Side-chain requirements for a nanobody against replication protein O

The site on replication protein O from Pseudomonadota poses a mixed chemical problem. An exposed tryptophan and neighbouring nonpolar side chains lie among glutamines, acidic residues and accessible backbone groups, so a binder must cover hydrophobic surface while supplying partners for the polar atoms it shields from water.

Target sequence: MNTRAAVAPGITAELLLEVFDLPVSFHRCLVPITGGVTAALMLSQAIWTTQAIDRAANGWFSKSQDQWTDETGLSRWEQETARRALRSAGFLEERRVGMPAKLWFRVRPEAVWRALQAHTPADRR

Starting nanobody sequence: QLQLVESGGGLVQAGGSMRLSCAASRNIRYDMVGWHRQAPGKQRELVAKIYSFYTNYADSVKGRFTISRDNTKNTVYLQMNSLKVEDTAVYYCAAFSRSTRETYWGQGTQVTVSS

Structure prediction before any mutation:
Amino acid sequence: MNTRAAVAPGITAELLLEVFDLPVSFHRCLVPITGGVTAALMLSQAIWTTQAIDRAANGWFSKSQDQWTDETGLSRWEQETARRALRSAGFLEERRVGMPAKLWFRVRPEAVWRALQAHTPADRR
Amino acid sequence: QLQLVESGGGLVQAGGSMRLSCAASRNIRYDMVGWHRQAPGKQRELVAKIYSFYTNYADSVKGRFTISRDNTKNTVYLQMNSLKVEDTAVYYCAAFSRSTRETYWGQGTQVTVSS
């Protein structure tokens, strides 16, 4: 009888999924129009955040670097790279307001929509 | 899976205050959580929602109701002040899961505002 010692009896993939925090998700369709997974994740999170804000804010929300990290897991460098890509594509506006200045963001849904339409070929398969 | 349990409802006189609680079975720090209400014969309507520090209110309750969250207790609150007879409804807690795109509902708690 040759038995291999179990590393952790009772620890299964199912148990791990039950004890982990909830996954952060992003929309795969955003990857080709943003240039990468990190930018797609940031844009996905920005769109999610937009659903929560008051209409009077006209789509503008404030989010700090630490909040971006907490919500997405993106490092400072990944955030800076993603923000540059999203600004360049016209998908995410930025402005600095106040003293001390806070960064404010606004998604441009029409720009995202146009980019998705332009990227999706007639033959998708 | 997410379970939500509302509490704090009951009978209150017009002009009074009441606080509803929604206890979640897991951390809801990253979920969008809201209160909805349904009066007899009417459609269910959003009252307030919260995500992170962002809040949103129906026009009919702005200035009277306040939604808040205590992440250490996995609980969302609705403070209702200056209650009107028109606020009478069953109030439901809802959490909107981004990952499943599903809404999880509590059982509801009755709020009755008497004149």

Numbering runs sequentially along each chain rather than by an antibody scheme. All structures here are predicted, and every statement about binding rests on calculations from them rather than on measurement.

In the starting model, binder Tyr51 in CDR2 lies against the target helix bearing Trp48, Thr49 and Ala52, and hydrogen bonds to target Gln45 and Glu71. Binder Tyr54 covers the adjoining patch around target Ile53 and Phe61. From CDR1, Arg29 and Tyr30 engage target Asp70, while Met32 joins Phe96 and Arg98 of CDR3 around target Trp48. Each design is made from, and compared with, the best sequence so far, called the template.

Design 1. The CDR1 replacements p.Tyr30Arg and p.Met32Ile leave computed binding about level. Binder Tyr30 rests on target Asp70 and Glu71 and hydrogen bonds to both the side chain and backbone of Asp70, whereas arginine bonds only to the Glu71 backbone. Isoleucine preserves the packing of Met32 against target Trp48, Gln51 and Ala52. Elsewhere, binder Asn56 gains contact with target Asp54, but binder Tyr51 loses its bond to Glu71 and Tyr54 its contact with Ala52. The template is unchanged.

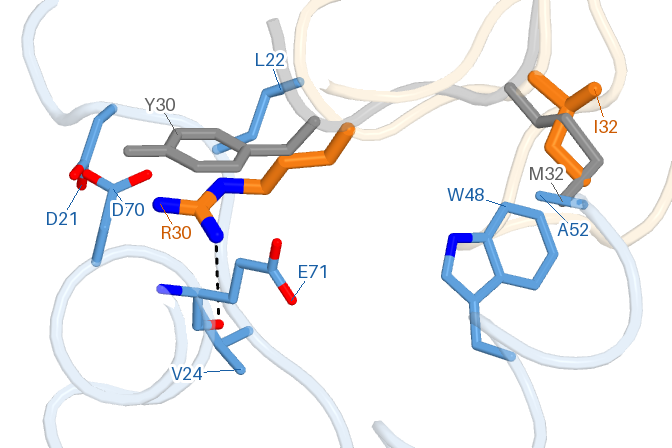
Replacements p.Tyr30Arg and p.Met32Ile, with old side chains in gray, new ones in orange, and target residues including Trp48, Asp70 and Glu71 in blue. Dashes in these pictures mark polar contacts in a single prediction; the description keeps to bonds found in a majority of the models.

Design 2. On its own, p.Tyr30Arg is predicted to be harmless but no improvement, and it is not retained. Arginine trades the ring's packing and its bond to the target Asp70 side chain for bonding along the backbone of Asp70 and Glu71. No salt bridge forms, which may explain why a positive charge beside two acidic residues brings no gain.

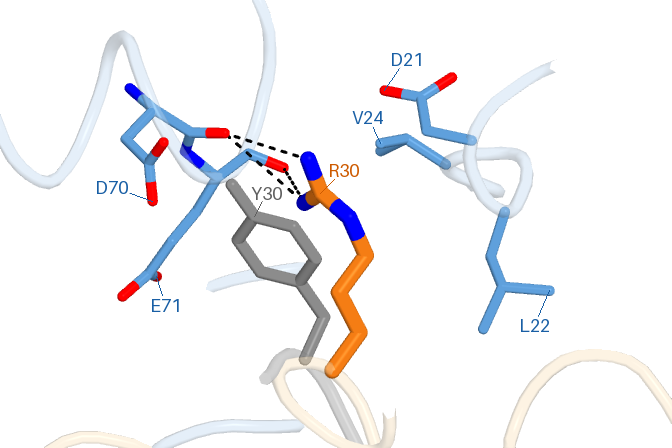
Replacement p.Tyr30Arg beside target Leu22, Asp70 and Glu71.

Design 3. Together, p.Lys49Tyr and p.Phe53Gln in CDR2 are predicted to weaken binding severely. In the template, binder Lys49 hydrogen bonds to the backbone of target Gln51, and binder Phe53 only grazes target Gln67. The variant cannot be placed reliably, so its contacts are unknown. A rigid ring may fit poorly where flexible lysine reaches the helix, but the two effects cannot be separated. Both replacements are dropped.

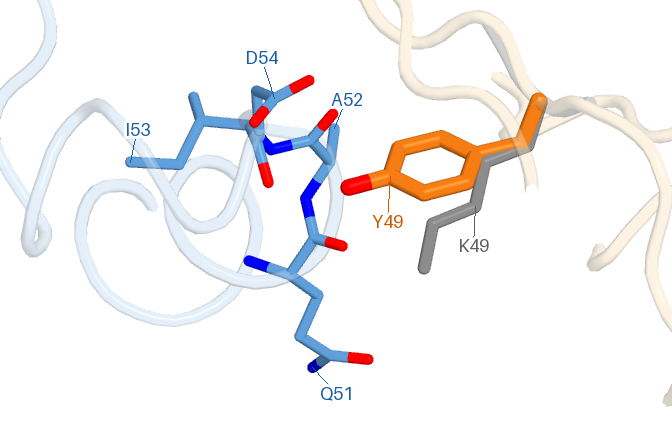
Replacement p.Lys49Tyr, laid onto the template's pose, with target Gln51, Ala52, Ile53 and Asp54.

Design 4. Combining p.Tyr30Lys in CDR1 with p.Phe96Trp in CDR3 is predicted to be tolerated, without displacing the template. Of the tyrosine's contacts, lysine keeps only the bond to the target Asp70 backbone. Binder Phe96 packs against target Trp48, yet the larger tryptophan scarcely meets it. More aromatic surface does not necessarily produce more packing.

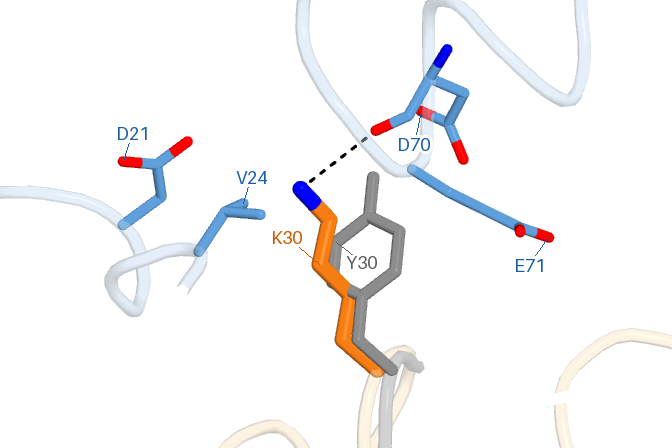
Replacement p.Tyr30Lys with target Asp21, Val24, Asp70 and Glu71.

Design 5. With p.Tyr30Met and p.Tyr51Met, computed binding goes down sharply, and the template stands. No dependable arrangement of the complex emerges. Methionine is hydrophobic but lacks the hydroxyl through which binder Tyr30 reaches target Asp70 and binder Tyr51 reaches target Gln45 and Glu71. Because position 30 has accepted other side chains, loss of Tyr51 is the likelier cause, although it is not tested alone.

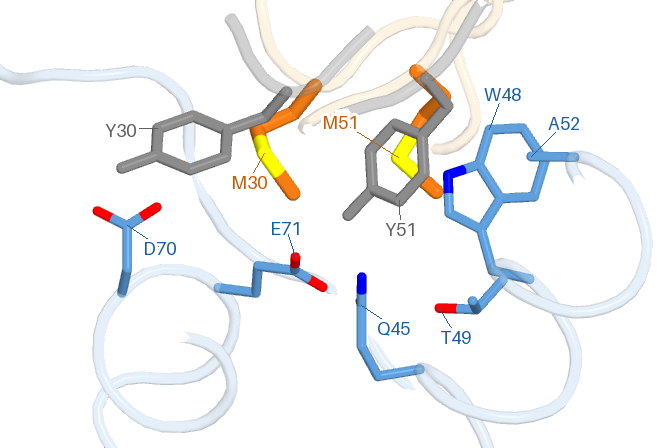
Replacements p.Tyr51Met and p.Tyr30Met among target Gln45, Trp48, Asp70 and Glu71.

Design 6. The pair p.Tyr30Asn and p.Tyr54Trp is strongly disfavored by the calculation and is set aside. In the template, binder Tyr54 fits against target Thr49, Ala52, Ile53 and Phe61 and bonds to the backbone of Ser62 in a target strand. Tryptophan is bulkier and positions its hydrogen bond donor differently, so it may not match this patch. Without a trustworthy model of the variant, a contribution from the shortened residue 30 near target Asp70 remains possible.

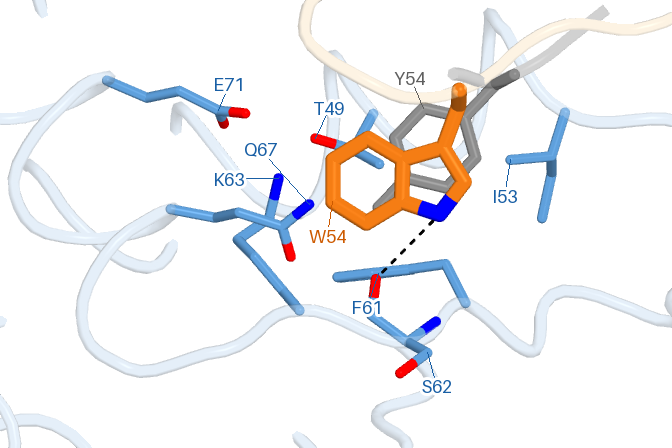
Replacement p.Tyr54Trp with target Thr49, Ile53, Phe61 and Ser62.

Design 7. Introducing p.Met32Leu and p.Tyr54Val is predicted to be highly damaging, and neither is kept. The variant's position on the target is uncertain. Valine is probably too short to span the patch under binder Tyr54, and its side chain cannot bond to target Ser62. Branched leucine could also disturb the fit of binder residue 32 against target Trp48, although isoleucine is accommodated there in design 1.

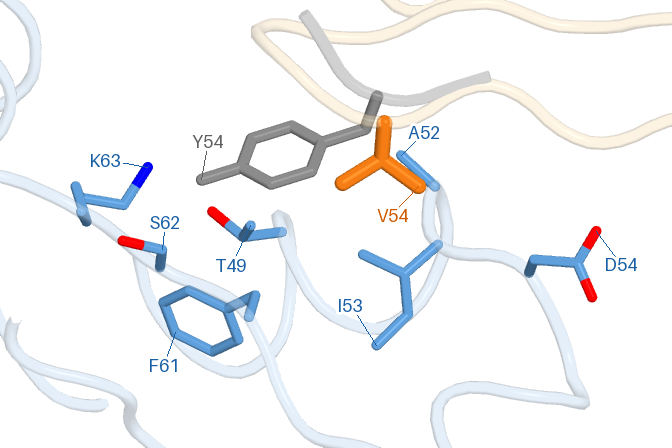
Replacement p.Tyr54Val, superposed on the template's pose, near target Thr49, Ile53, Phe61 and Ser62.

Design 8. The single CDR3 replacement p.Arg98Gln is predicted to strengthen binding. Arginine bonds to target Gln45 and to the backbones of target Ser25 and Ser44, while lying against Gln45 and Trp48. Glutamine retains just the Gln45 bond and the Trp48 packing, so the contacts alone do not explain the gain. One possibility is that a neutral amide costs less to withdraw from water than a charged guanidinium group. This design becomes the template.

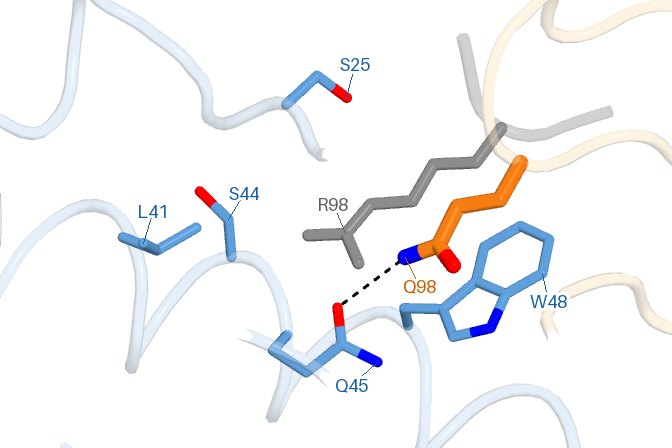
Replacement p.Arg98Gln with target Ser25, Ser44, Gln45 and Trp48.

Design 9. Adding p.Asp31Asn in CDR1 and p.Phe96Arg in CDR3 makes little difference to predicted binding. Binder residue 31 stays peripheral, brushing target Leu22 instead of Trp48. Arginine maintains packing against target Trp48 and adds a bond to target Gln51. Among other shifts, binder Gln98 exchanges its bond to target Gln45 for one to the Ser25 backbone, and binder Arg26 leaves target Leu22 for the Glu18 backbone. Gains and losses may cancel, and the template stays.

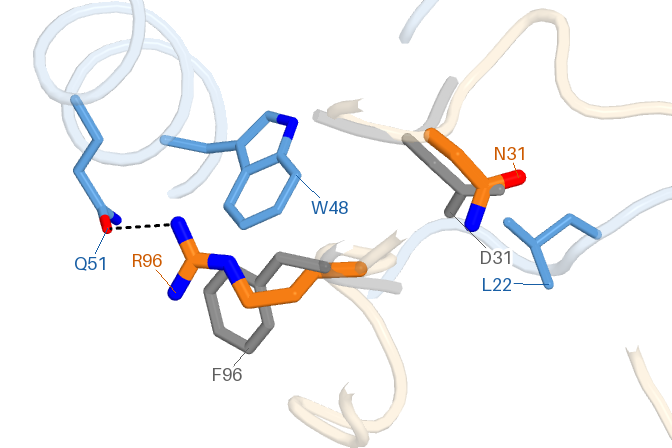
Replacements p.Phe96Arg and p.Asp31Asn with target Leu22, Trp48 and Gln51.

Design 10. The combination of p.Arg26Ser in CDR1 and p.Asn56Asp in CDR2 is predicted to be harmful. Serine gives up the arginine's contact with target Leu22, which binder Asn27 and Tyr30 now touch. Like the asparagine before it, binder Asp56 lies against target Ile53 and Asp54. It gains a salt bridge to target Arg55 and a bond to that residue's backbone, but brings negative charge close to Asp54. Repulsion, the loss of Arg26, or both may outweigh the new bonds. Neither replacement is adopted.

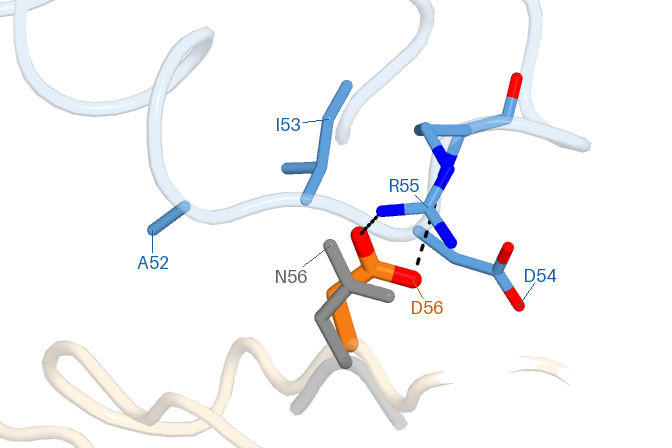
Replacement p.Asn56Asp beside target Ile53, Asp54 and Arg55.

Design 11. For p.Tyr51Ile with p.Gln98Val, computed binding falls steeply, and the template is kept. Both original binder residues hydrogen bond to target Gln45 and lean on target Trp48. Their branched, nonpolar successors cannot make those side-chain bonds and might leave Gln45 without a partner. This is an inference from the template, since the variant has no well-defined placement.

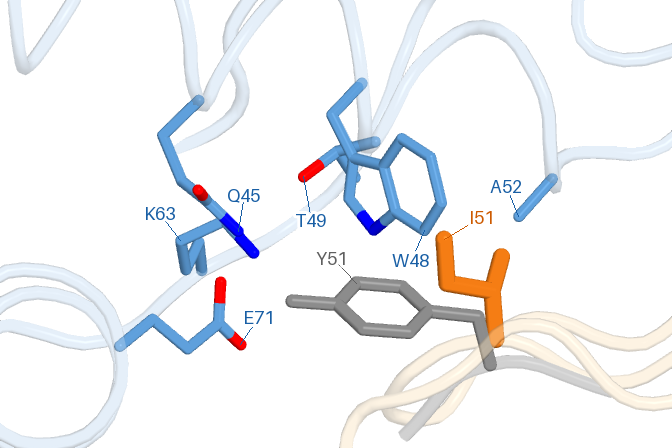
Replacement p.Tyr51Ile, overlaid on the template's pose, with target Gln45, Trp48, Ala52 and Glu71.

Design 12. The replacements p.Met32Phe and p.Tyr51Thr are predicted to weaken binding greatly and are discarded. No reliable complex is obtained. Threonine has a hydroxyl but probably lacks the reach to link target Gln45 and Glu71, while phenylalanine may crowd target Trp48, Gln51 and Ala52 where methionine can flex. The shared outcome of designs 5, 11 and 12 points to binder Tyr51, though each carries a second change.

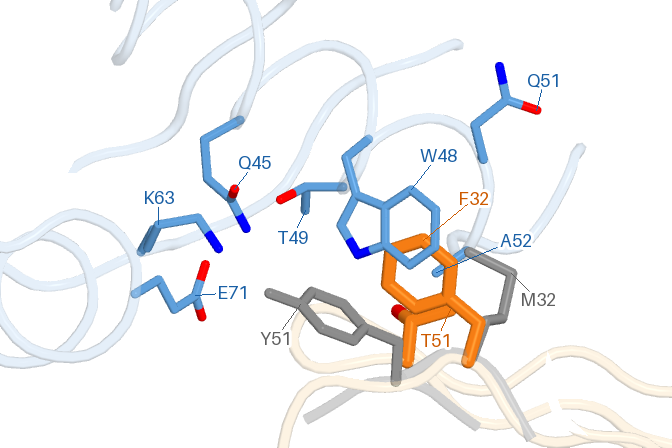
Replacements p.Tyr51Thr and p.Met32Phe, laid onto the template's pose, with target Gln45, Trp48, Gln51 and Glu71.

Design 13. In CDR2, p.Phe53Val and p.Asn56Ser are jointly favored by the calculation. Phenylalanine packs against target Gln67 in the current template, whereas valine only skims it. Serine keeps the asparagine's contact with target Asp54 but not with Ile53. These reduced contacts offer no direct explanation, though smaller neighbours might let binder Tyr51 and Tyr54 settle with less strain. Both replacements enter the template.

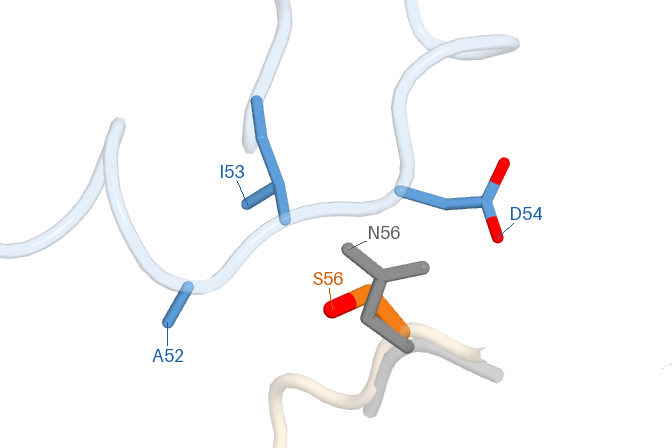
Replacement p.Asn56Ser with target Ala52, Ile53 and Asp54.

Design 14. Pairing p.Tyr30Lys with p.Arg101Thr in CDR3 is predicted to be neutral. Lysine loses the tyrosine's bonds to target Asp70 and makes only glancing contacts with it and with target Asp21, Leu22, Val24 and Trp48. Binder Arg101 lightly touches target His27, while threonine has no consistent partner. The Tyr30 bonds again appear dispensable, and the template does not change.

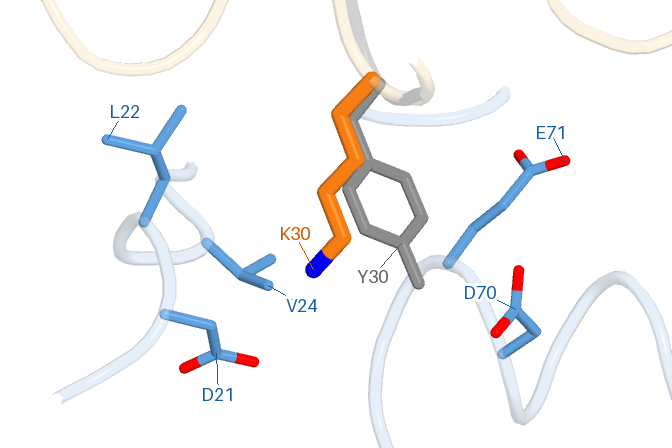
Replacement p.Tyr30Lys near target Asp21, Leu22, Val24 and Asp70.

Design 15. With p.Tyr54Asn alone, computed binding goes down. Asparagine still touches target Ala52 but loses the packing against target Thr49, Ile53 and Phe61 and the bonds to Lys63 and the Ser62 backbone. Binder Tyr51 also shifts its packing from target Ala52 to Thr49, and a salt bridge between binder Asp59 and target Arg55 disappears. A small amide apparently cannot substitute for a ring that covers the patch and carries a hydroxyl to the strand. Tyrosine remains in the template.

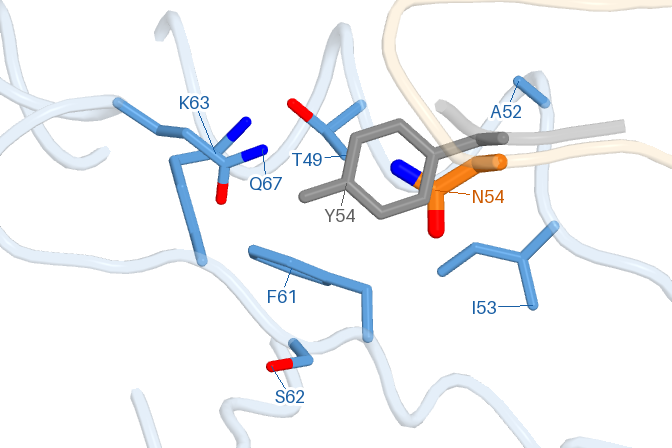
Replacement p.Tyr54Asn with target Thr49, Ala52, Ile53, Phe61, Ser62 and Lys63.

Design 16. The CDR3 pair p.Phe96Ser and p.Ser99Ala is predicted to be advantageous. Serine largely relinquishes the phenylalanine's contact with target Trp48. Binder residue 99 still rests on target Pro23, and its backbone now hydrogen bonds to target Ser25. In addition, binder Gln98 reaches target Val24, binder Tyr51 meets target Thr49, and binder Ser56 bonds to the target Ala52 backbone. CDR3 may sit more closely along the target loop, although neither replacement can be credited alone. Both are carried forward.

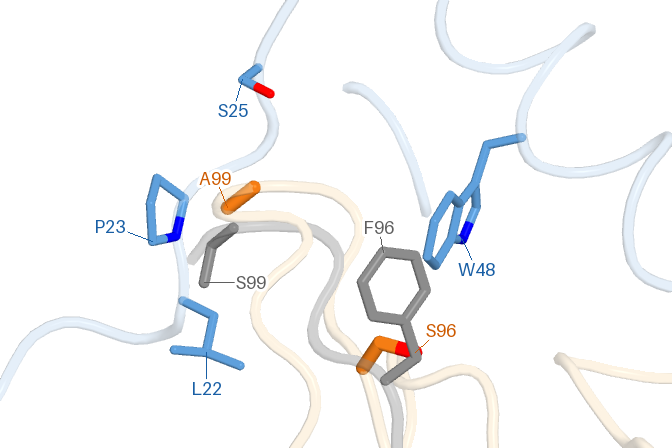
Replacements p.Ser99Ala and p.Phe96Ser with target Leu22, Pro23, Ser25 and Trp48.

Design 17. With p.Ser52Arg in CDR2 and p.Ser96Lys in CDR3, computed binding goes up. Binder Ser52 hardly reaches target Gln67 and Glu71, whereas arginine lies along Glu71 and forms a salt bridge with target Asp70. Lysine restores packing against target Trp48, presumably through its methylene groups. Binder Arg101 leaves target His27 to bond with Ser25 and rest on Trp48, as binder Gln98 cedes some contact with Ser25. Charge complementarity and fuller coverage of the tryptophan may both contribute, and both replacements are retained.

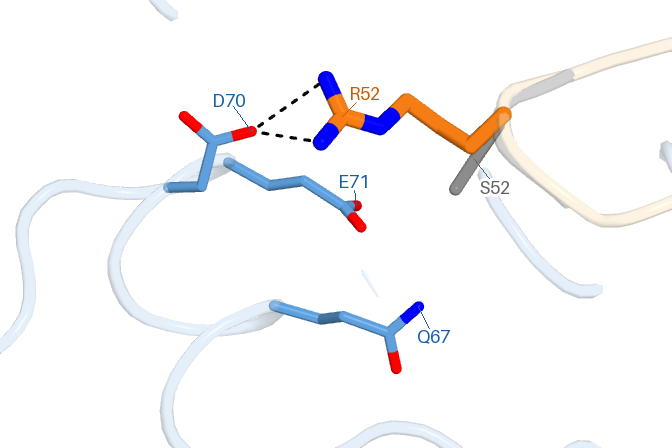
Replacement p.Ser52Arg with target Gln67, Asp70 and Glu71.

Design 17 ranks highest overall, with a confidently modelled interface and predicted binding far above that of the starting nanobody. It carries p.Ser52Arg, p.Phe53Val, p.Asn56Ser, p.Phe96Lys, p.Arg98Gln and p.Ser99Ala.

Final sequence: QLQLVESGGGLVQAGGSMRLSCAASRNIRYDMVGWHRQAPGKQRELVAKIYRVYTSYADSVKGRFTISRDNTKNTVYLQMNSLKVEDTAVYYCAAKSQATRETYWGQGTQVTVSS

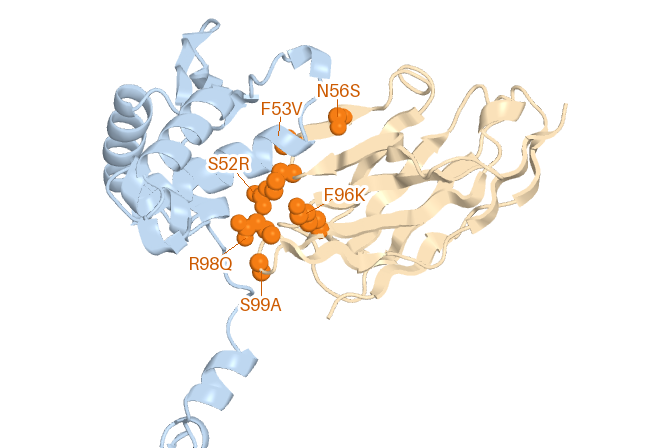
The whole final complex, with the target in pale blue, the binder in pale orange and side chains that differ from the start as orange spheres.

The predictions favor an interface built on two CDR2 tyrosines, each combining a flat packing surface with a hydrogen bonding tip. Binder Tyr51 covers the target's Trp48 helix and links Gln45 with Glu71, while binder Tyr54 covers target Ile53 and Phe61 and reaches the Ser62 backbone. Every design lacking either is disfavored, although only position 54 is tested alone.

Around this core, the calculations favor neutral glutamine over arginine at binder position 98. As pairs, they favor the smaller Val53 and Ser56, and the long, basic Arg52 and Lys96, which face target Asp70 and Trp48 respectively. Binder Ala99, also introduced in a pair, suits the modelled approach to target Pro23 and Ser25. Binder positions 30 and 96 accept several side chains and need not be aromatic. The predictions argue against replacing either core tyrosine and, more tentatively, against aromatic bulk at binder positions 32 and 49 or an acidic residue 56 beside target Asp54.